The surface this nanobody covers on its target, the RutC family protein YoaB, spans one face of a helix, neighbouring strands and several loops, mixing acidic side chains with hydrophobic ones.

Target sequence: MTIVRIDAEARWSDVVIHNNTLYYTGVPENLDADAFEQTANTLAQIDAVLEKQGSNKSSILDATIFLADKNDFAAMNKAWDAWVVAGHAPVRCTVQAGLMNPKYKVEIKIVAAV

Starting nanobody sequence: QVQLVESGGGLVQPGGSLRLSCVASGFSDNSFLFAHLGWFRQAPGKEREGLSRISVLLPHLTSYSDSVKGRFTISRDNAKNTVYLQMNSLKPEDTAVYYCARIHRSKYGDTEKYYWGQGTQVTVSS

Predicted structure:
């Protein structure tokens, strides 16, 4: 079984694939945007990553959402609810945490079937 | 190893237009995904200035510096691994060496890594 690593760095890989399972952590690219727009951006990145592997968001098994500010919960969910496929929501956990870039309002870690 | 090759520079009159191209090579299919591509310029005696960038993964996500916003447009051709800078309404102040860059963001830090092309000269004068 071959481990595939995409955009590997010395300390991390952006995507890892093994046993038809994809591991990815998305961070927003639009650093000056609010939590709604940063969540939408991060979810769009997830869609693009899965598509390149012949998969899609209905195959996401698990999503962990980190929010810098718990008061952004409703804004994050507004983007999530517009994006998630009815009947195909992953296992989800949302927590407040200090994120390592002060401009990140959201960070989303996923595990998906591919 | 990543190579970036700029082209399309030259001499142009004030008010004119140029289109710069940057061809990226040396990437694997899966090693370019999270980069941004950007255009920078450097006039003699000045620091290198960022002008525009585009997300590789999400090509509709673009940004511009205030000095070129509305006059310059960045775009990308995924099939050719090429990024373009359309420069309109050129001014003498736009005279510089223009550089394409691959920009790799660190997810755990504020410091970006830049991989530069060799540059192409743009001269705007009568």
């Amino acid at each position: 079984m071959t481990i595939v690593r995409i955009d590997a760095e010395a300390r991390w890989s952006d995507v890892v694939i093994h046993n038809n399972t994809l591991y990815y952590t998305g961070v927003p690219e639009n650093l000056d945007a609010d939590a709604f727009e940063q969540t939408a951006n991060t979810l769009a990145q997830i869609d693009a990553v899965l598509e390149k592997q012949g998969s899609n968001k209905s195959s996401i098994l698990d999503a962990t959402i980190f929010l810098a500010d718990k008061n952004d919960f409703a804004a994050m969910n507004k983007a999530w609810d517009a994006w998630v496929v009815a009947g195909h929501a992953p296992v989800r956990c949302t927590v407040q945490a200090g994120l390592m870039n002060p401009k990140y309002k959201v960070e989303i870690k996923i595990v998906a079937a591919v | 190893q990543v190579q970036l090759v700029e082209s399309g520079g030259g001499l142009v009159q004030p008010g004119g237009s140029l289109r710069l191209s940057c061809v990226a090579s040396g990437f694997s299919d899966n090693s370019f995904l999270f980069a941004h591509l950007g255009w920078f310029r450097q006039a003699p005696g000045k620091e290198r200035e960022g002008l525009s960038r585009i997300s590789v993964l999400l090509p509709h996500l673009t940004s511009y510096s205030d000095s070129v916003k509305g006059r310059f447009t960045i775009s990308r051709d995924n099939a050719k691994n090429t990024v373009y800078l359309q420069m309109n309404s050129l001014k003498p102040e736009d005279t510089a060496v223009y550089y394409c860059a691959r920009i790799h963001r660190s997810k755990y830090g504020d410091t970006e890594k830049y991989y530069w092309g060799q540059g192409t000269q743009v001269t705007v004068s009568s």

All structures here are computed, and each change in binding reflects how a structure prediction model rates that mutant's interface, not a measurement. Numbering is sequential along each chain rather than by an antibody scheme.

At the start, the binder's CDR1 loop lies along target Asp7, CDR2 meets the helix and target Glu29, and CDR3 reaches target Glu9, Trp12 and Asp14. Each mutant is made from, and compared with, the best design so far, called the template.

What does adding a hydroxyl in CDR1 with F32Y do?

Result: The substitution is predicted to be neutral, so the template stays. Tyr32 keeps the backbone hydrogen bond to target Asp7 and now packs against it, while binder Phe34 trades some contacts for another.

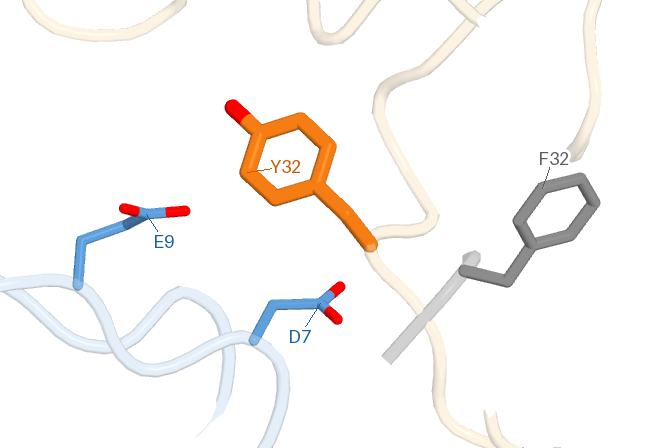
F32Y beside target Asp7 and Glu9, with the old side chain gray, the new one orange and target residues blue. Only one of the repeated predictions is pictured each time, with dashes for its possible hydrogen bonds; a bond that most other predictions lack is treated as absent in the text.

What if L33G removes the side chain next door?

Result: Predicted affinity hardly moves, and the mutant is set aside. Packing against target Lys52 is lost, but the hydrogen bond to target Asp7 survives, since it needs only the binder's backbone.

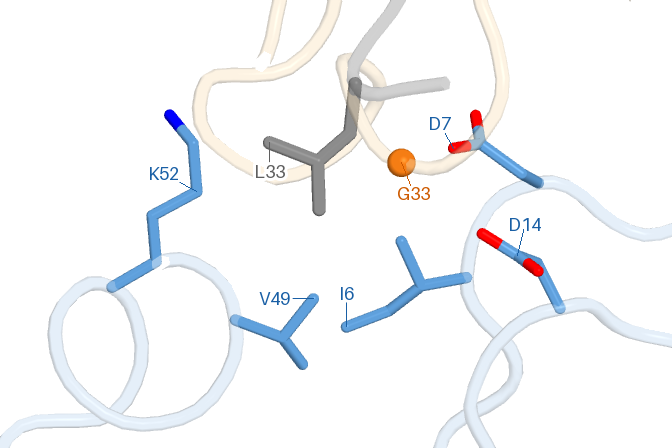
L33G with target Asp7 and Lys52.

And if L33G comes with H104K in CDR3?

Result: The pair is predicted to be harmless, but does not displace the template. Lys104 forms a salt bridge with target Glu9, where histidine made a hydrogen bond. Binder Phe34 meanwhile loses packing, which may offset that gain.

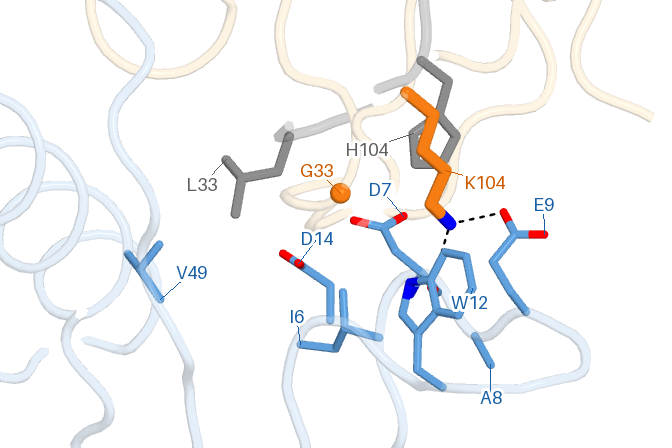
H104K and L33G with target Asp7, Glu9 and Asp14.

How do two threonines fare, L58T in CDR2 and K107T in CDR3?

Result: The modelled interface deteriorates sharply, and both are dropped. In the template, Leu58 rests on the target helix at Ala44 and Gln45, while Lys107 pairs with target Asp14 and hydrogen-bonds to the backbone of target Thr25. The mutant cannot be placed reliably, and neither substitution can be singled out.

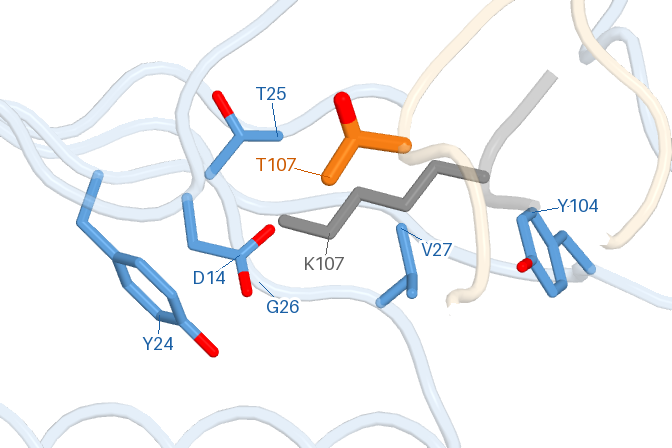
K107T with target Asp14, Thr25 and Val27.

What comes of combining F34L in CDR1 with H104R?

Result: Predicted affinity is about the same, leaving the template unchanged. Arg104 makes salt bridges with target Asp7, Glu9 and Asp14, while Leu34 gives up phenylalanine's contacts with target Asp7, Val15 and Val49. Gains and losses may cancel.

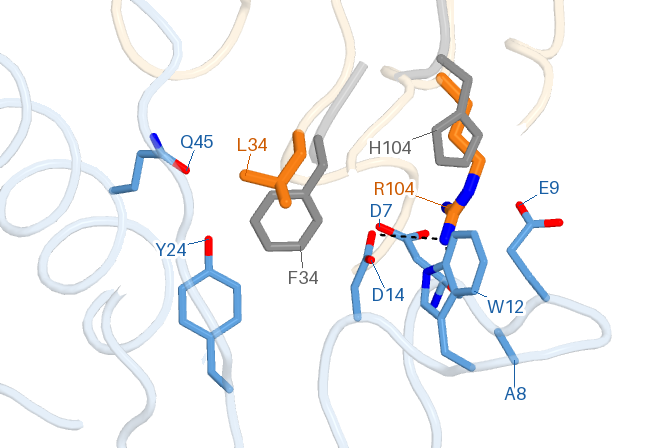
F34L and H104R with target Asp7, Glu9, Asp14 and Tyr24.

What about H36F in CDR1 together with G109S in CDR3?

Result: The modelled interface improves, and this mutant becomes the template. Phe36 packs against target Glu29 instead of hydrogen-bonding to it, and binder Phe34 and Arg105 gain contacts with that same glutamate. Ser109, like glycine, only grazes target Asn101, so position 36 seems the likelier cause, though it is not tested alone.

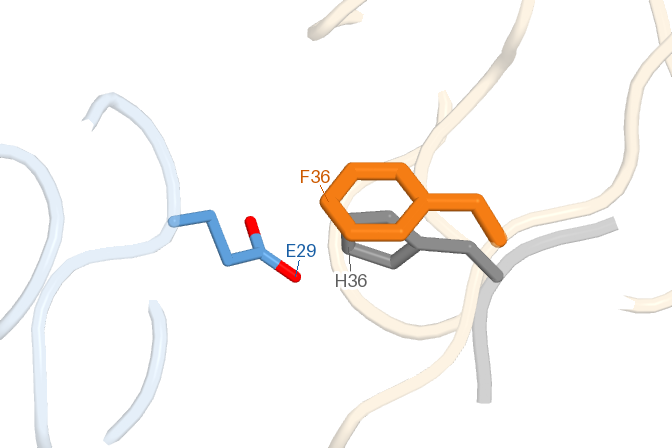
H36F beside target Glu29.

How does CDR1 respond to N30T and L33K?

Result: Predicted affinity decreases, and neither is kept. Lys33 gains a salt bridge with target Glu9 but loses the backbone hydrogen bond to target Asp7, and binder Phe36 and Leu58 lose packing. Thr30 stays peripheral. A new charge pair apparently need not repay the contacts it disturbs.

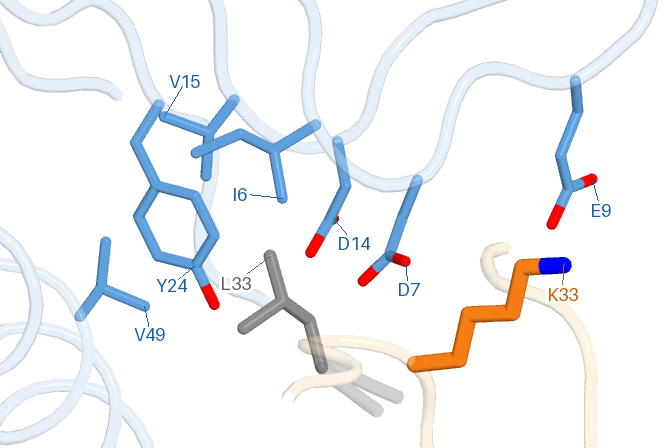
L33K with target Asp7 and Glu9.

What happens when K107A alone trims the lysine to a methyl group?

Result: The substitution is predicted to be severely deleterious and is discarded. Ala107 still touches target Val27, but the salt bridge to target Asp14 and hydrogen bonds to target Thr25 and Tyr104 vanish. This suggests that the lysine's polar contacts anchor CDR3.

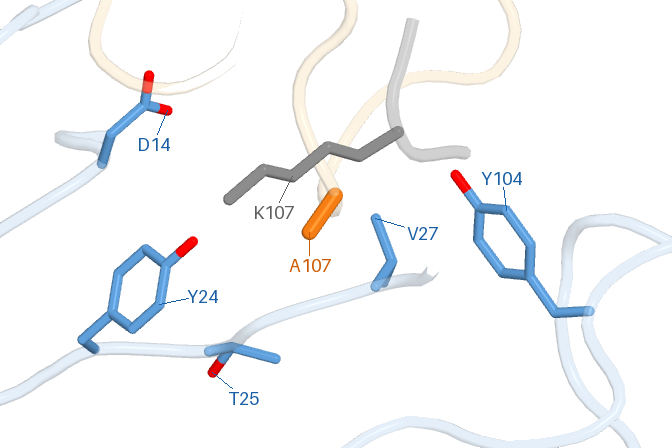
K107A with target Asp14, Thr25, Val27 and Tyr104.

And a large polar side chain there, with K107Y?

Result: Tyrosine is predicted to be harmful, so lysine stays. The ring packs against target Trp12 and Val27, and Tyr107 hydrogen-bonds to target Asp14. An uncharged donor seems only a partial replacement for the salt bridge.

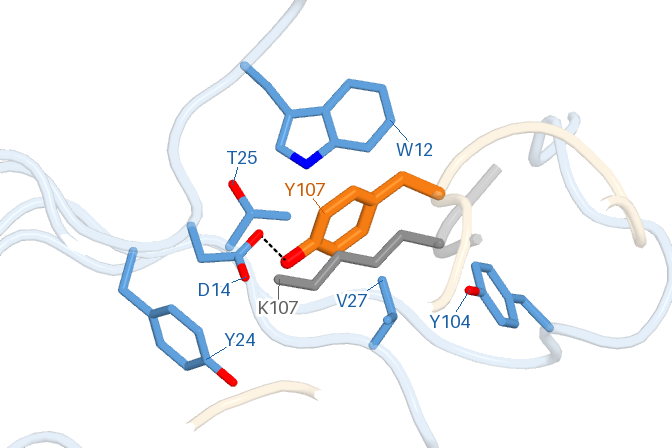
K107Y with target Trp12, Asp14 and Val27.

What if K107V and D110V exchange two opposite CDR3 charges for valines?

Result: Predicted affinity decreases steeply, and the template stands. No dependable pose emerges, so new contacts cannot be read. Binder Asp110 only brushes target Asn101 in the template, so the loss of Lys107 is the likelier cause, as the alanine mutant also suggests.

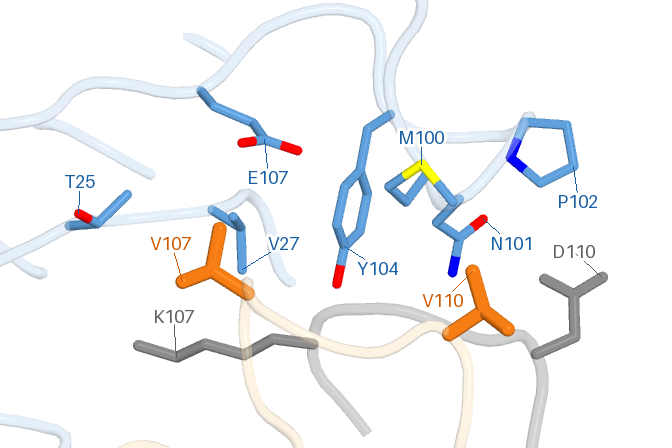
K107V and D110V with target Thr25, Val27 and Asn101.

Where do L61F in CDR2 and S106D in CDR3 lead?

Result: Together they are predicted to be beneficial, and both enter the template. Phe61 keeps leucine's contact with target Glu29 and extends to target Asn30, while Asp106 makes only glancing contact with target Trp12. The broader ring may cover this loop better, although the two effects are not separated.

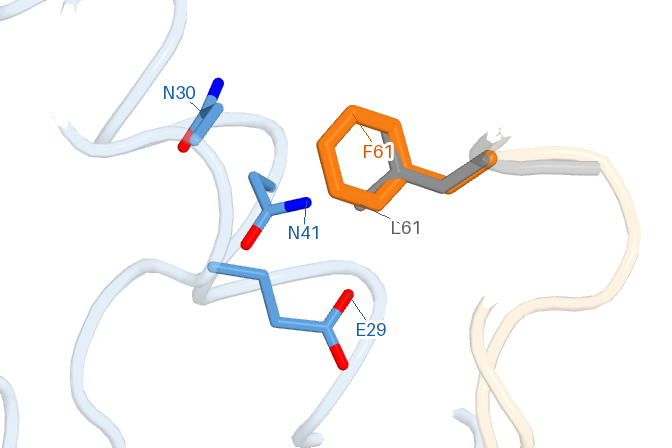
L61F with target Glu29, Asn30 and Asn41.

How do F32Y and H104K behave as a pair on this template?

Result: Predicted affinity increases, and both are carried forward. Binder His104 has no consistent partner in this template, whereas Lys104 forms salt bridges with target Asp7 and Glu9. Tyr32 keeps phenylalanine's contacts with target Ile6, Asp7 and Lys52. Charge pairing is a plausible reason, but both substitutions also appear in earlier neutral mutants, so context seems to matter.

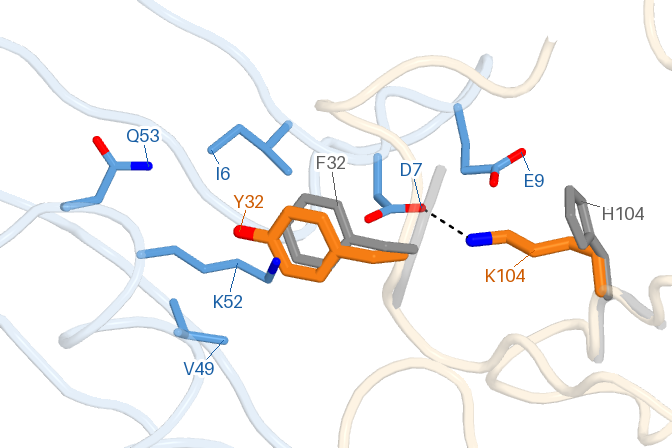
F32Y and H104K with target Ile6, Asp7, Glu9 and Lys52.

What follows when L33R and F61N make two hydrophobic positions polar?

Result: The modelled interface deteriorates, and the template is retained. Arg33 still touches target Asp14 but loses leucine's contacts with target Asp7 and Tyr24, while Asn61 scarcely reaches target Glu29. Binder Asn30 and Lys104 also lose their bonds to target Asp7. Either substitution could be responsible.

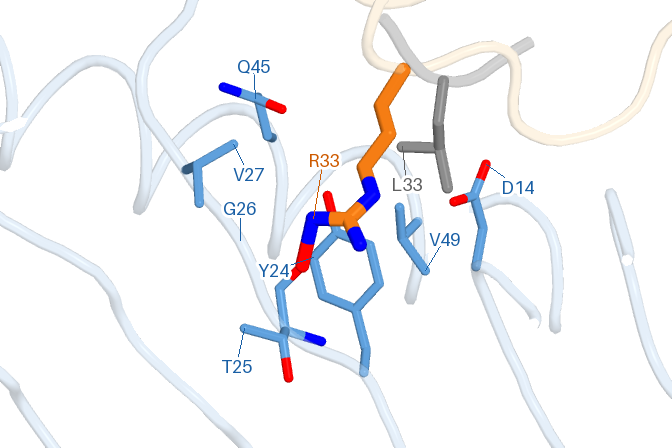
L33R with target Asp14 and Tyr24.

What is the effect of N30D with L33G?

Result: The pair is predicted to be deleterious and is left behind. Binder Asp30 loses asparagine's backbone hydrogen bond with target Asp7 and puts a like charge beside it. Gly33 loses leucine's packing, and binder Lys104 no longer pairs with that aspartate. Repulsion and lost packing may both contribute.

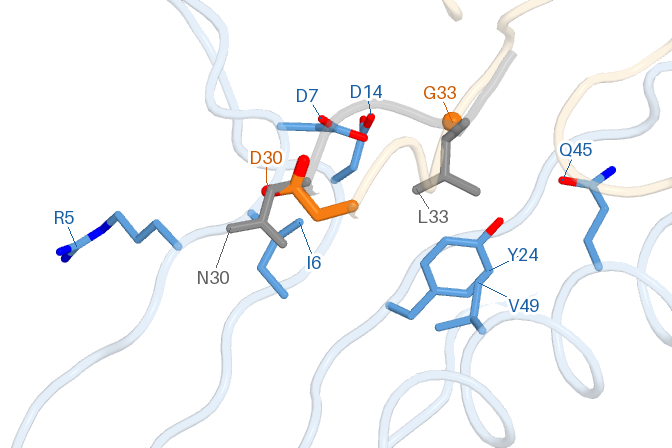
L33G and N30D with target Ile6, Asp7, Asp14 and Tyr24.

How about replacing two aromatic rings through F61M and Y108K?

Result: Predicted affinity decreases, so both rings stay. Met61 only skims target Glu29 and Asn30. In CDR3, Lys108 turns a hydrogen bond with target Glu107 into a salt bridge but loses contact with target Met100. The lost packing may outweigh the added charge pair.

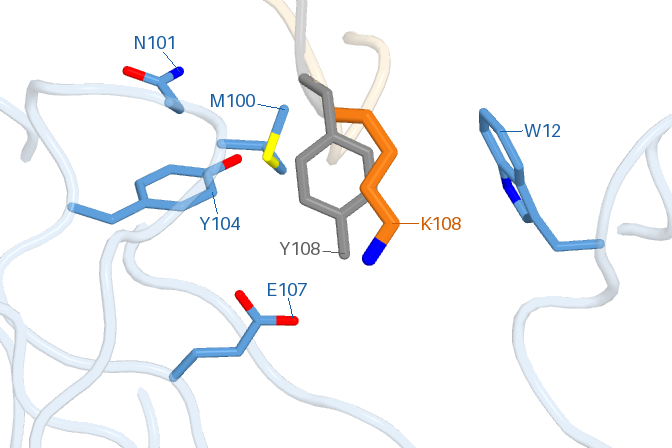
Y108K with target Trp12, Met100 and Glu107.

What does F34L do by itself?

Result: It is predicted to be helpful and joins the template. Leu34 keeps contact with target Val27 and exchanges target Asp14 for Glu29, while binder Leu57 gains target Lys52. The smaller side chain may fit better here. Yet binder Lys104 and Lys107 lose their bonds to target Glu9 and Thr25, respectively, so the contacts do not fully explain the gain.

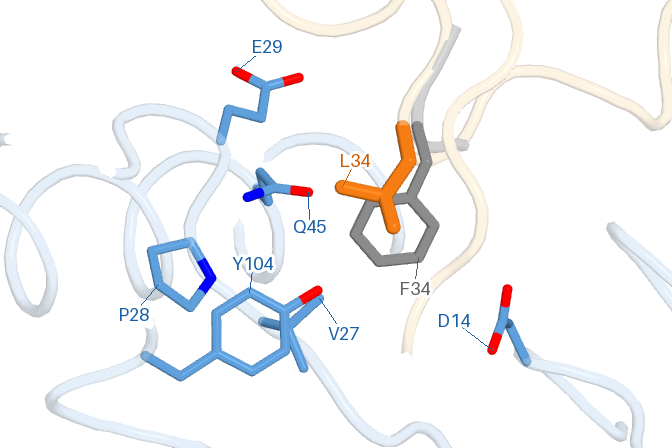
F34L with target Asp14, Val27 and Glu29.

With Leu34 in place, how do N30D and L33G fare?

Result: This time the pair is predicted to be neutral, and the template stays. Binder positions 30, 33 and 104 again lose bonds to target Asp7, while Tyr32 gains packing against target Asp7, Val15 and Val49. Asp30 now only grazes that aspartate, perhaps easing the repulsion seen before.

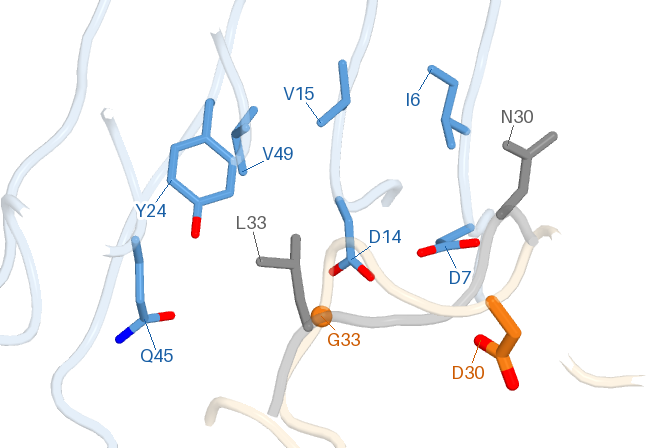
L33G and N30D with target Asp7, Asp14, Val15 and Val49.

The best design overall carries F32Y, F34L, H36F, L61F, H104K, S106D and G109S. Its interface is modelled with confidence and is predicted to be far better than the starting one.

Final sequence: QVQLVESGGGLVQPGGSLRLSCVASGFSDNSYLLAFLGWFRQAPGKEREGLSRISVLLPHFTSYSDSVKGRFTISRDNAKNTVYLQMNSLKPEDTAVYYCARIKRDKYSDTEKYYWGQGTQVTVSS

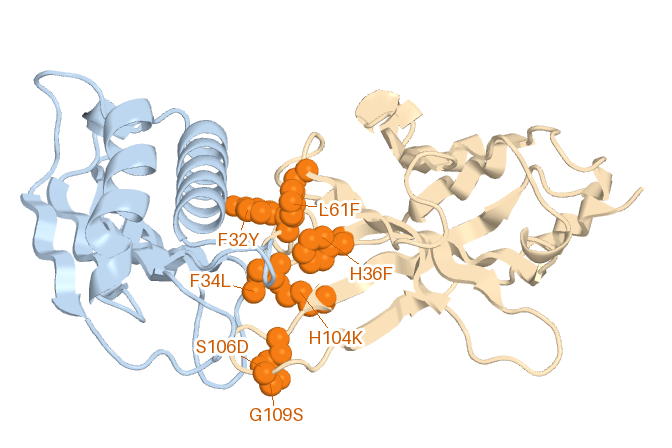
The whole final complex, with the target pale blue, the binder pale orange and side chains that differ from the start as orange spheres.

What, then, does this target want from a binder? Above all, the predictions favor lysine at binder position 107, paired with target Asp14; every mutant that replaces it fares worse. They also favor lysine at 104 near target Asp7, at least alongside Tyr32.

Around these charges, the favored design relies on packing. Leu34, Phe36 and Phe61 gather around target Glu29, which binder Ser55 and Arg105 hold with hydrogen bonds. Leu57 and Leu58 cover the target helix, and Tyr108 lies against target Trp12 and Met100. Binder Asn30, Tyr32 and Leu33 hold target Asp7 through their backbones. Asp106 and Ser109 come along without evidence of a contribution of their own.

The predictions disfavor mutants that put a positive charge at 33 or give up the rings at 61 and 108, and offer no gain for an acid at 30, though all of these are tested only in pairs. They favor placing positive charge against the target's acids where the surrounding packing and backbone hydrogen bonds survive.